The target is small ribosomal subunit protein uS17 from the Terrabacteria group.

Target sequence: MAVERNRRKTRIGIVVSDKMDKTVTVALEDFVRHSLYGKAVKTTKKVKAHDENNECNIGDKVRIMETRPLSKDKRWRLVNIVEKVK

Starting binder sequence: DLEEEFDRIFERYNRLIDDFFRFIRSGNLEEARRTLRIMIEYLEMAIELAERGGASREAMRDLREQLRDVEEMLEGVIEFLREERRRRRRSR

The predicted pose of the binder on its target:
Amino acid sequence: MAVERNRRKTRIGIVVSDKMDKTVTVALEDFVRHSLYGKAVKTTKKVKAHDENNECNIGDKVRIMETRPLSKDKRWRLVNIVEKVK
Amino acid sequence: DLEEEFDRIFERYNRLIDDFFRFIRSGNLEEARRTLRIMIEYLEMAIELAERGGASREAMRDLREQLRDVEEMLEGVIEFLREERRRRRRSR
Repeated sequence: MAVERNRRKTRIGIVVSDKMDKTVTVALEDFVRHSLYGKAVKTTKKVKAHDENNECNIGDKVRIMETRPLSKDKRWRLVNIVEKVK
Repeated sequence: DLEEEFDRIFERYNRLIDDFFRFIRSGNLEEARRTLRIMIEYLEMAIELAERGGASREAMRDLREQLRDVEEMLEGVIEFLREERRRRRRSR
């Protein structure tokens, strides 16, 4: 029997806001195909991630993981800080 | 030609994304703010070109969502910089 693979995704992103208690805003780099020409172009999007211990600072590079919605807009959680802001 | 204009806009936009991440990673938040404002200008140009080029509803939605995301990132950086200036004045 084929079983669905792990549905949780991990992403690397950069913290762009840490003003909310236990919540950080993370900017992700992504590639999308624009519909007119089919070419891949670089984009950025933002997500909110849960930071249980308020560890993150703006500019930190972080690993986040998809999770069950923790609130309407928060569907990610912090796994670890990959590299601190300089 | 419309395709060439899209290519030029996104080539510049890709470099702006790289600049933004470099600035934010190094704590250059004033330069990050300036970069986000320019990114917004390029996204607005891209949206206008996509509308003239007959882009699908999905493509238009994706472009407008990206614009909204960049606008929200700009607001966040502006708020952070405003708070930093307020803290410095109080600590004197």

What each mutation does is inferred from a computed model of the interface, so structures and outcomes alike are predictions, not measurements.

## Variant 1: D69S

Binder D69, in helix 3, lies against target K45 and K46. What happens when it becomes serine?

Prediction: The calculation disfavors D69S, and the starting design remains the running best. Serine only grazes target T44, K45 and K46. It is shorter and uncharged, so it probably gives up both packing and attraction to the lysines.

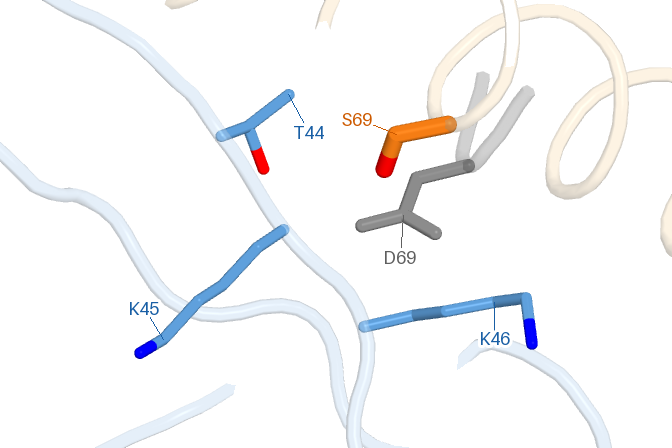
D69S beside target T44, K45 and K46, with the old side chain gray, the new one orange and target residues blue. These views use one predicted model apiece and draw its polar contacts as dashes; the text follows the consensus of the predictions, so the two can differ.

## Variant 2: D18S

Binder D18, in helix 1, forms a salt bridge with target K42 but sits near the like charge of target E29. How does serine fare here?

Prediction: The calculation is indifferent, and D18 stays. Serine hydrogen-bonds to K42, and binder L63 picks up a contact with target H34. Losing the salt bridge may be offset by relief from the repulsion.

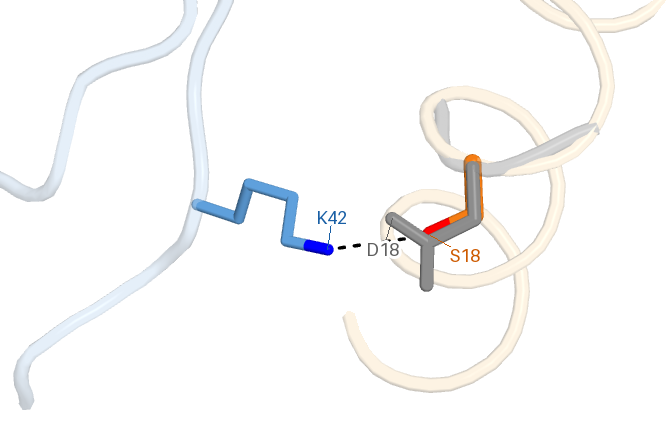
D18S with target K42.

## Variant 3: I24M and V77M

Binder I24, in helix 1, packs against target I14 and I58, while binder V77, in helix 3, just brushes target V16. What if both become methionine?

Prediction: The pair is strongly favored and becomes the running best. M24 now rests on target V16, and M77 has no consistent contact with the target. Flexible methionine may fit this hydrophobic patch better than branched isoleucine, but M77 could also help indirectly, so neither mutation can take the credit alone.

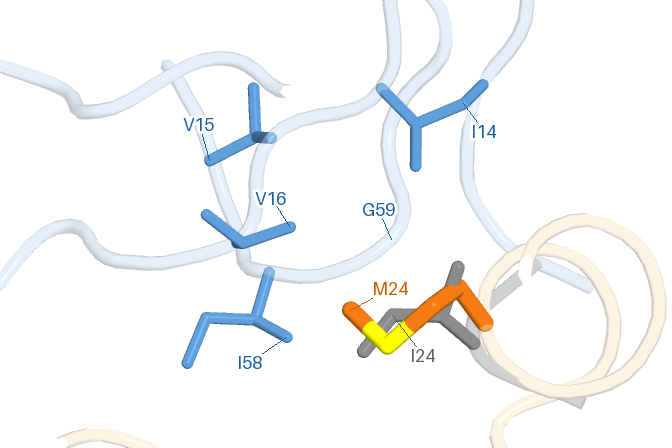
I24M among target I14, V15, V16, I58 and G59.

## Variant 4: D69G

In the running best, binder D69 packs against target K45 and K46 and hydrogen-bonds to the K46 backbone. What does glycine do in its place?

Prediction: D69G is disfavored and set aside. Glycine makes only glancing contact with K46, although binder I17 and F21 now reach target T44. The lost packing and hydrogen bond are likely causes, and glycine also tends to destabilize helices.

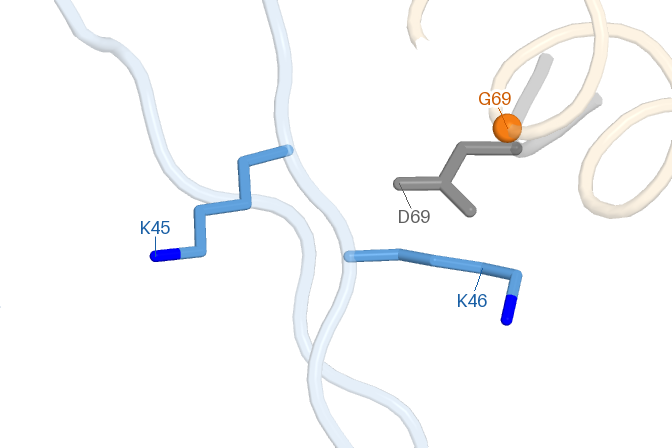
D69G with target K45 and K46.

## Variant 5: Q66N and D69N

Binder Q66, in helix 3, packs against target T43 and hydrogen-bonds to the T44 backbone, a turn away from where binder D69 meets target K45 and K46. How do asparagines at both positions compare?

Prediction: The calculation strongly disfavors the pair, and neither is kept. N66 hydrogen-bonds to T43 instead, N69 only skims T44 and K46, and binder M73 gains a contact with T44. Both original bonds to the target backbone are gone, plausibly the main cost, though each mutation's share is unknown.

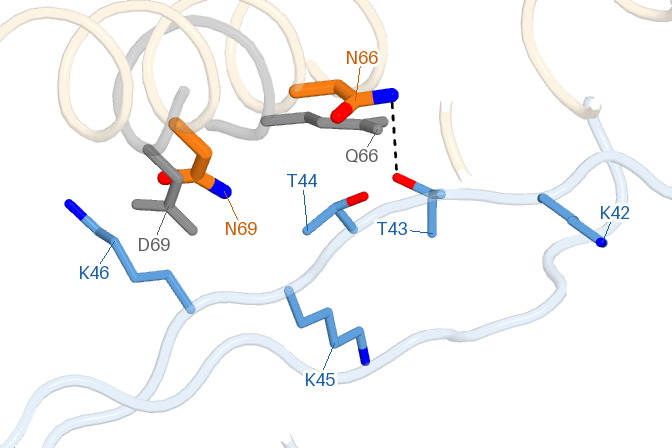
Q66N and D69N along target K42 to K46.

## Variant 6: I17H

Binder I17, in helix 1, rests on target K42 and T43. What follows from putting histidine there?

Prediction: I17H is strongly disfavored, so isoleucine stays. Histidine touches target E29, K42 and T44 and hydrogen-bonds to T44, but leaves T43. A new hydrogen bond need not be a net gain: the polar ring may fit poorly where isoleucine offers a greasy surface to the carbon atoms of lysine and threonine.

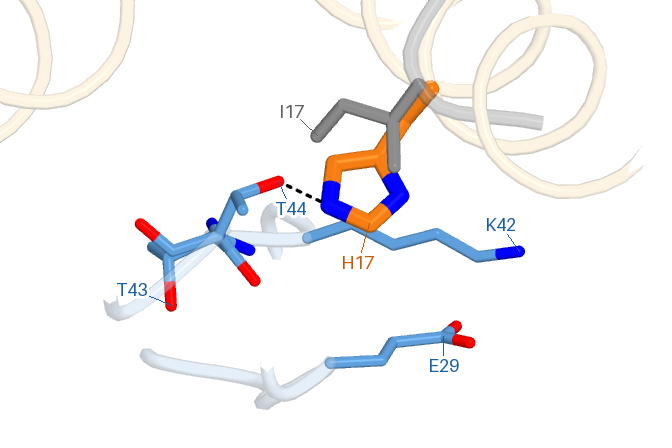
I17H with target E29, K42, T43 and T44.

## Variant 7: G76L

Binder G76, in helix 3, makes no regular contact with the target. What is the effect of leucine here?

Prediction: Favored by the calculation, G76L joins the running best. Leucine packs against target S17 and T25, and binder M73 gains a contact with target A27. The side chain probably fills empty space over the target's strands, and replacing glycine may also steady the helix.

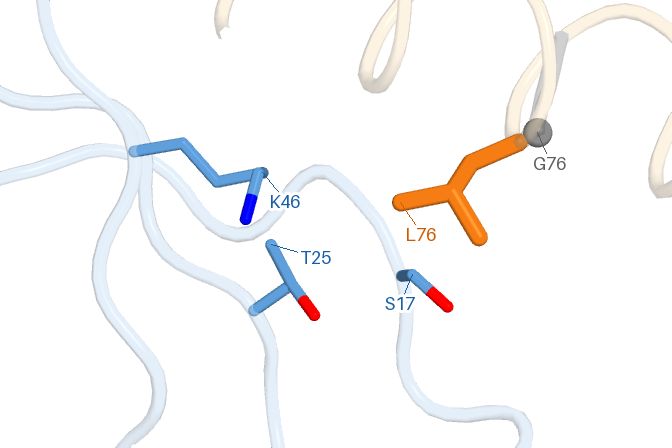
G76L with target S17, T25 and K46.

## Variant 8: E3A

Binder E3, at the start of helix 1, leans on target Y37. What happens with alanine?

Prediction: The calculation sees little difference, and E3 is retained. Alanine has no lasting contact with the target, which suggests that the glutamate contributes little at this edge of the interface.

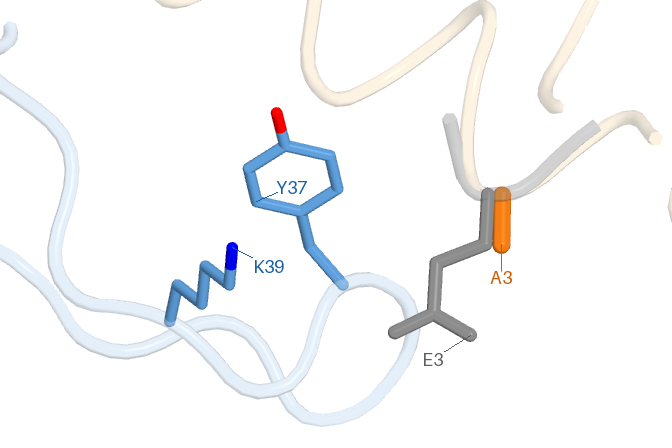
E3A with target Y37 and K39.

## Variant 9: M24F

Binder M24 sits against target V16. How does phenylalanine compare?

Prediction: M24F is strongly disfavored and dropped. The model cannot place this binder on the target with confidence, so there are no reliable contacts to explain the result. One possibility is that a rigid ring cannot fit where methionine bends into place.

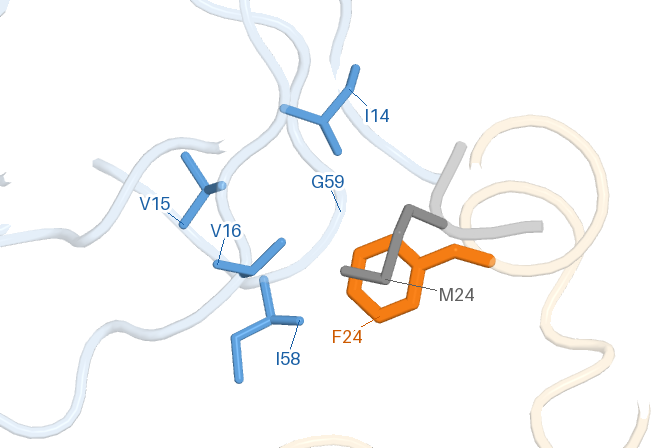
M24F among target I14, V15, V16, I58 and G59.

## Variant 10: M24N

What if binder M24, the partner of target V16, becomes asparagine?

Prediction: The calculation strongly disfavors this too, and methionine stays. Again the docking is too uncertain to read contacts from. A short, polar amide would be expected to make a poor partner for a hydrophobic patch.

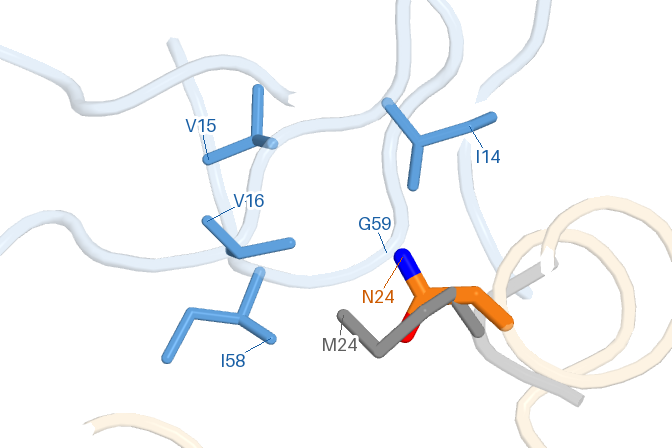
M24N among target I14, V15, V16, I58 and G59.

## Variant 11: D18T and Q66L

Binder D18 pairs with target K42 near E29, and binder Q66 touches target T43 and bonds to the T44 backbone. How do threonine at 18 and leucine at 66 fare together?

Prediction: This combination is strongly disfavored and is not carried forward. T18 only grazes K42, and L66 still packs against T43 but cannot make the side-chain hydrogen bond. Binder N14 also loses its bond to the K42 backbone, while binder D69 and M73 lose contact with target K45 and A27, respectively. The hold along this strand appears to loosen, but neither mutation is tested alone.

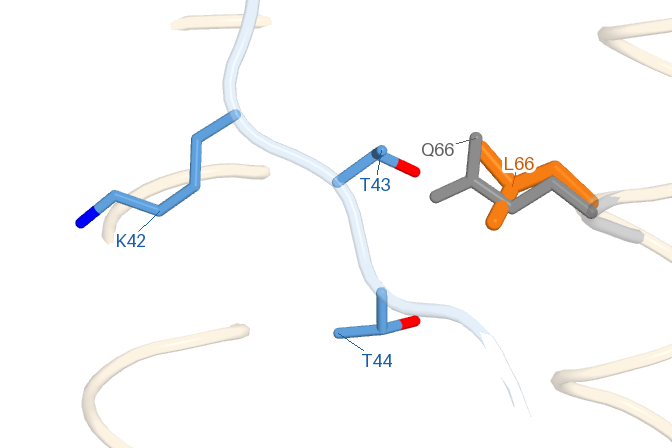
Q66L with target K42, T43 and T44.

## Variant 12: R25Q

Binder R25, in helix 1, packs against target I14, K61 and E83, forms a salt bridge with E83 and hydrogen-bonds to the backbones of G59, K84 and K86. Its charge also lies near that of K61. What does glutamine change?

Prediction: R25Q is neither favored nor disfavored, and arginine stays. Glutamine keeps the packing on I14 and E83 and the bonds to K84 and K86, while binder F21 gains a contact with target L28. Escaping repulsion from K61 may balance the lost salt bridge and G59 bond.

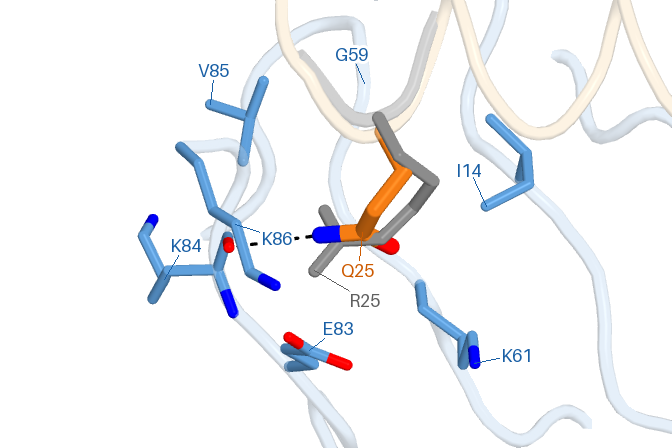
R25Q with target I14, G59, K61 and E83 to K86.

## Variant 13: L63N

Binder L63, in helix 3, has no consistent contact with the target in the running best. What does asparagine do here?

Prediction: The calculation favors L63N, making it part of the running best. Asparagine has no consistent target contact either, so the contacts do not explain the gain. Any effect may be indirect, through the way helix 3 sits.

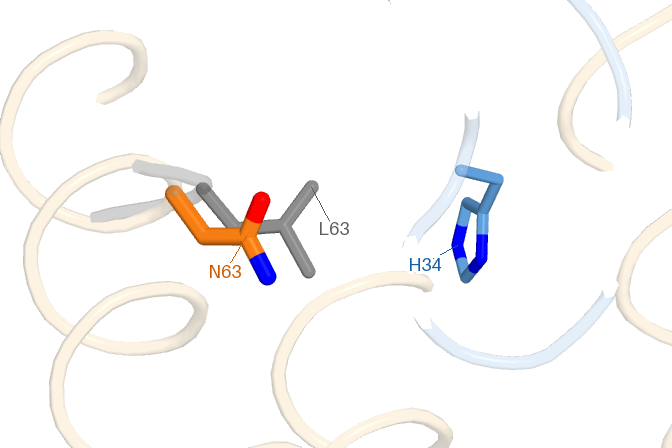
L63N with target H34.

## Variant 14: I17V

Binder I17 packs against target K42 and T43. How does valine, one carbon smaller, compare?

Prediction: I17V is disfavored and left behind. Valine touches target E29 and K42 but not T43, and binder F20 loses its contact with target V16. Histidine also gives up T43, which suggests that isoleucine's particular reach and shape matter as well as its hydrophobicity.

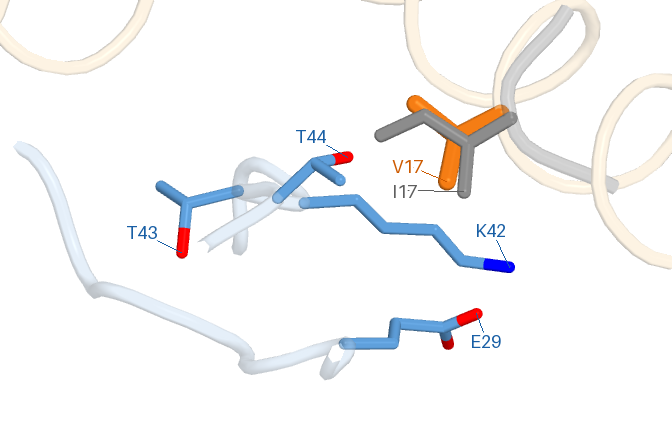
I17V with target E29, K42, T43 and T44.

## Variant 15: D18S

Binder D18 still forms its salt bridge with target K42, close to target E29. How does serine fare now that the running best has changed?

Prediction: Once more the calculation has no real preference, and D18 remains. Serine again hydrogen-bonds to K42. The repeat supports the idea that attraction and repulsion roughly cancel for aspartate here.

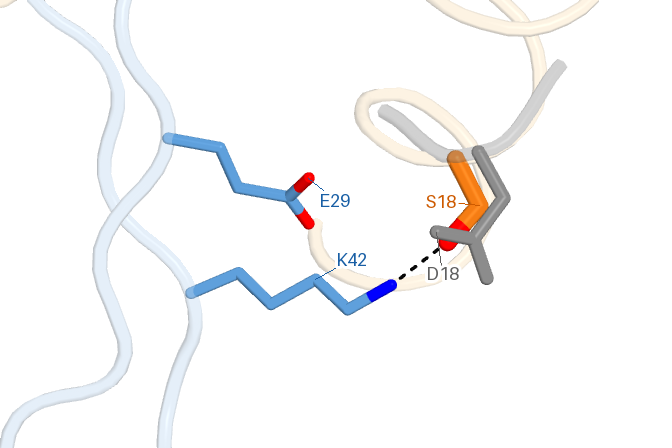
D18S with target E29 and K42.

## Variant 16: M24Y

What happens when tyrosine takes the place of binder M24 against target V16?

Prediction: Strongly disfavored, M24Y is discarded. Tyrosine touches target I14, V16 and I58, and binder F20 reaches target A27. In helix 3, however, binder D69 loses target K45 and binder M73 loses A27. The bulky ring may shift the binder, trading contacts elsewhere for local ones, which would fit the poor result with phenylalanine.

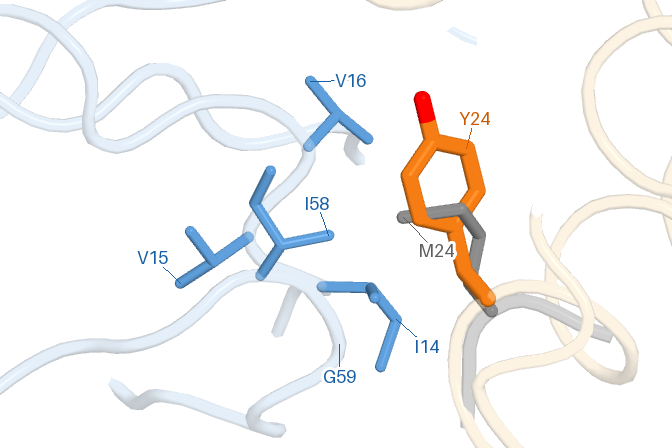
M24Y among target I14, V15, V16, I58 and G59.

## Variant 17: L76I

Binder L76 lies on target S17 and T25. What is the effect of its isomer, isoleucine?

Prediction: The calculation treats the two about equally, and leucine is kept. Isoleucine touches S17 but not T25; binder F20 loses target V16, and binder E79 loses a salt bridge to target K19. These losses barely register, suggesting that hydrophobic bulk matters more here than exact shape.

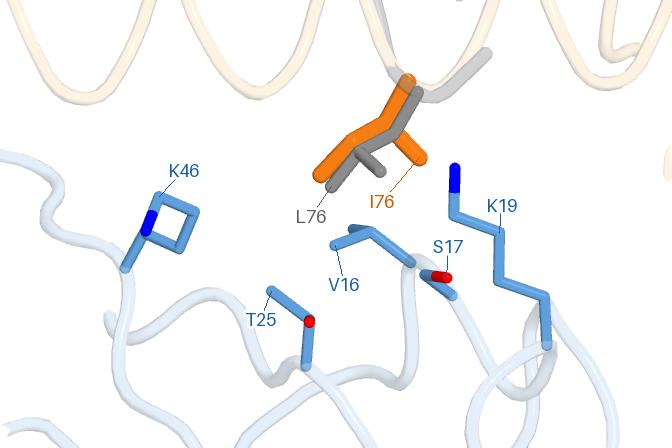
L76I with target V16, S17, K19, T25 and K46.

## Variant 18: A59Y

Binder A59, in helix 3, lightly touches target S35. What does tyrosine do there?

Prediction: A59Y is essentially neutral in the calculation and is not adopted. Tyrosine packs against target H34 and hydrogen-bonds to it. The position seems to have room for a ring, but the contacts do not explain why no benefit follows.

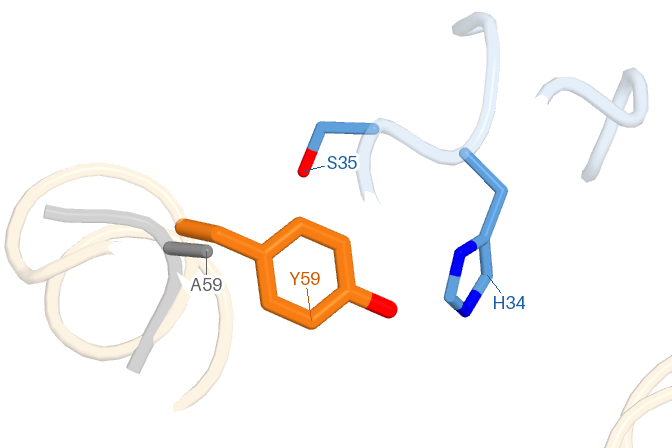
A59Y with target H34 and S35.

## Variant 19: D69W

Binder D69 packs against target K45 and K46 and bonds to the K46 backbone. How does tryptophan fare in its place?

Prediction: The calculation strongly disfavors D69W, so aspartate stays. Tryptophan touches only K45. Binder M73 moves from target V16 and A27 to T44, and binder E3 loses a salt bridge with target K39. The large ring probably disturbs the fit, and like serine and glycine it lacks aspartate's charge beside the lysines.

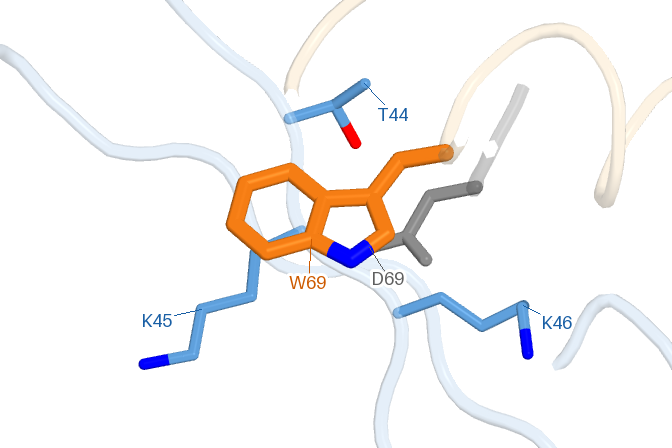
D69W with target T44, K45 and K46.

## What the predictions favor

The best design overall carries I24M, L63N, G76L and V77M. It is strongly favored over the start, and its interface is predicted with confidence.

Final binder sequence: DLEEEFDRIFERYNRLIDDFFRFMRSGNLEEARRTLRIMIEYLEMAIELAERGGASREAMRDNREQLRDVEEMLELMIEFLREERRRRRRSR

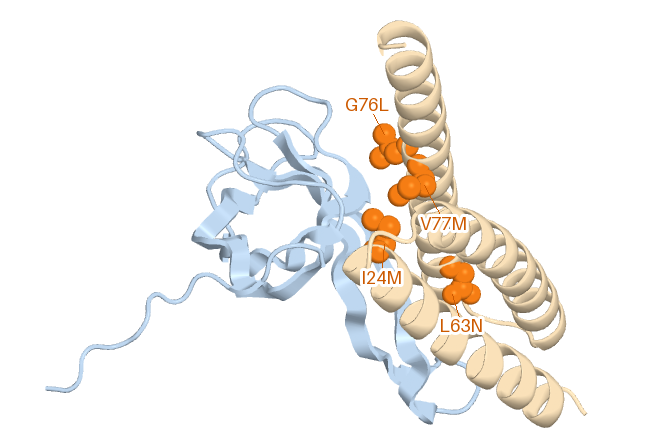
The whole final complex, with the target pale blue, the binder pale orange and side chains that differ from the start as orange spheres.

The predictions favor nonpolar side chains of the right size over the target's strands. Binder position 24, against target V16, does best with methionine, introduced together with M77; aromatic rings and asparagine are best avoided there. Position 76 prefers leucine or isoleucine to glycine near target S17. Position 17 prefers isoleucine to valine or histidine against target K42 and T43. Binder F6, F10, F20, F21, M73 and F80 add modelled packing, though none is tested by mutation.

Along target K42 to K46, the predictions favor polar side chains that reach the backbone. Binder D69 fares better than serine, glycine or tryptophan. Q66 is also worth keeping, although the evidence comes only from paired mutations, and binder N14 makes a similar bond to K42.

Elsewhere there is more freedom. Binder E3A, D18S, R25Q and A59Y each change little, and asparagine is favored over leucine at position 63 for no evident reason. Above all, the predictions weigh against substitutions that add local contacts while disturbing the hydrophobic fit or the hydrogen bonds to the target's backbone.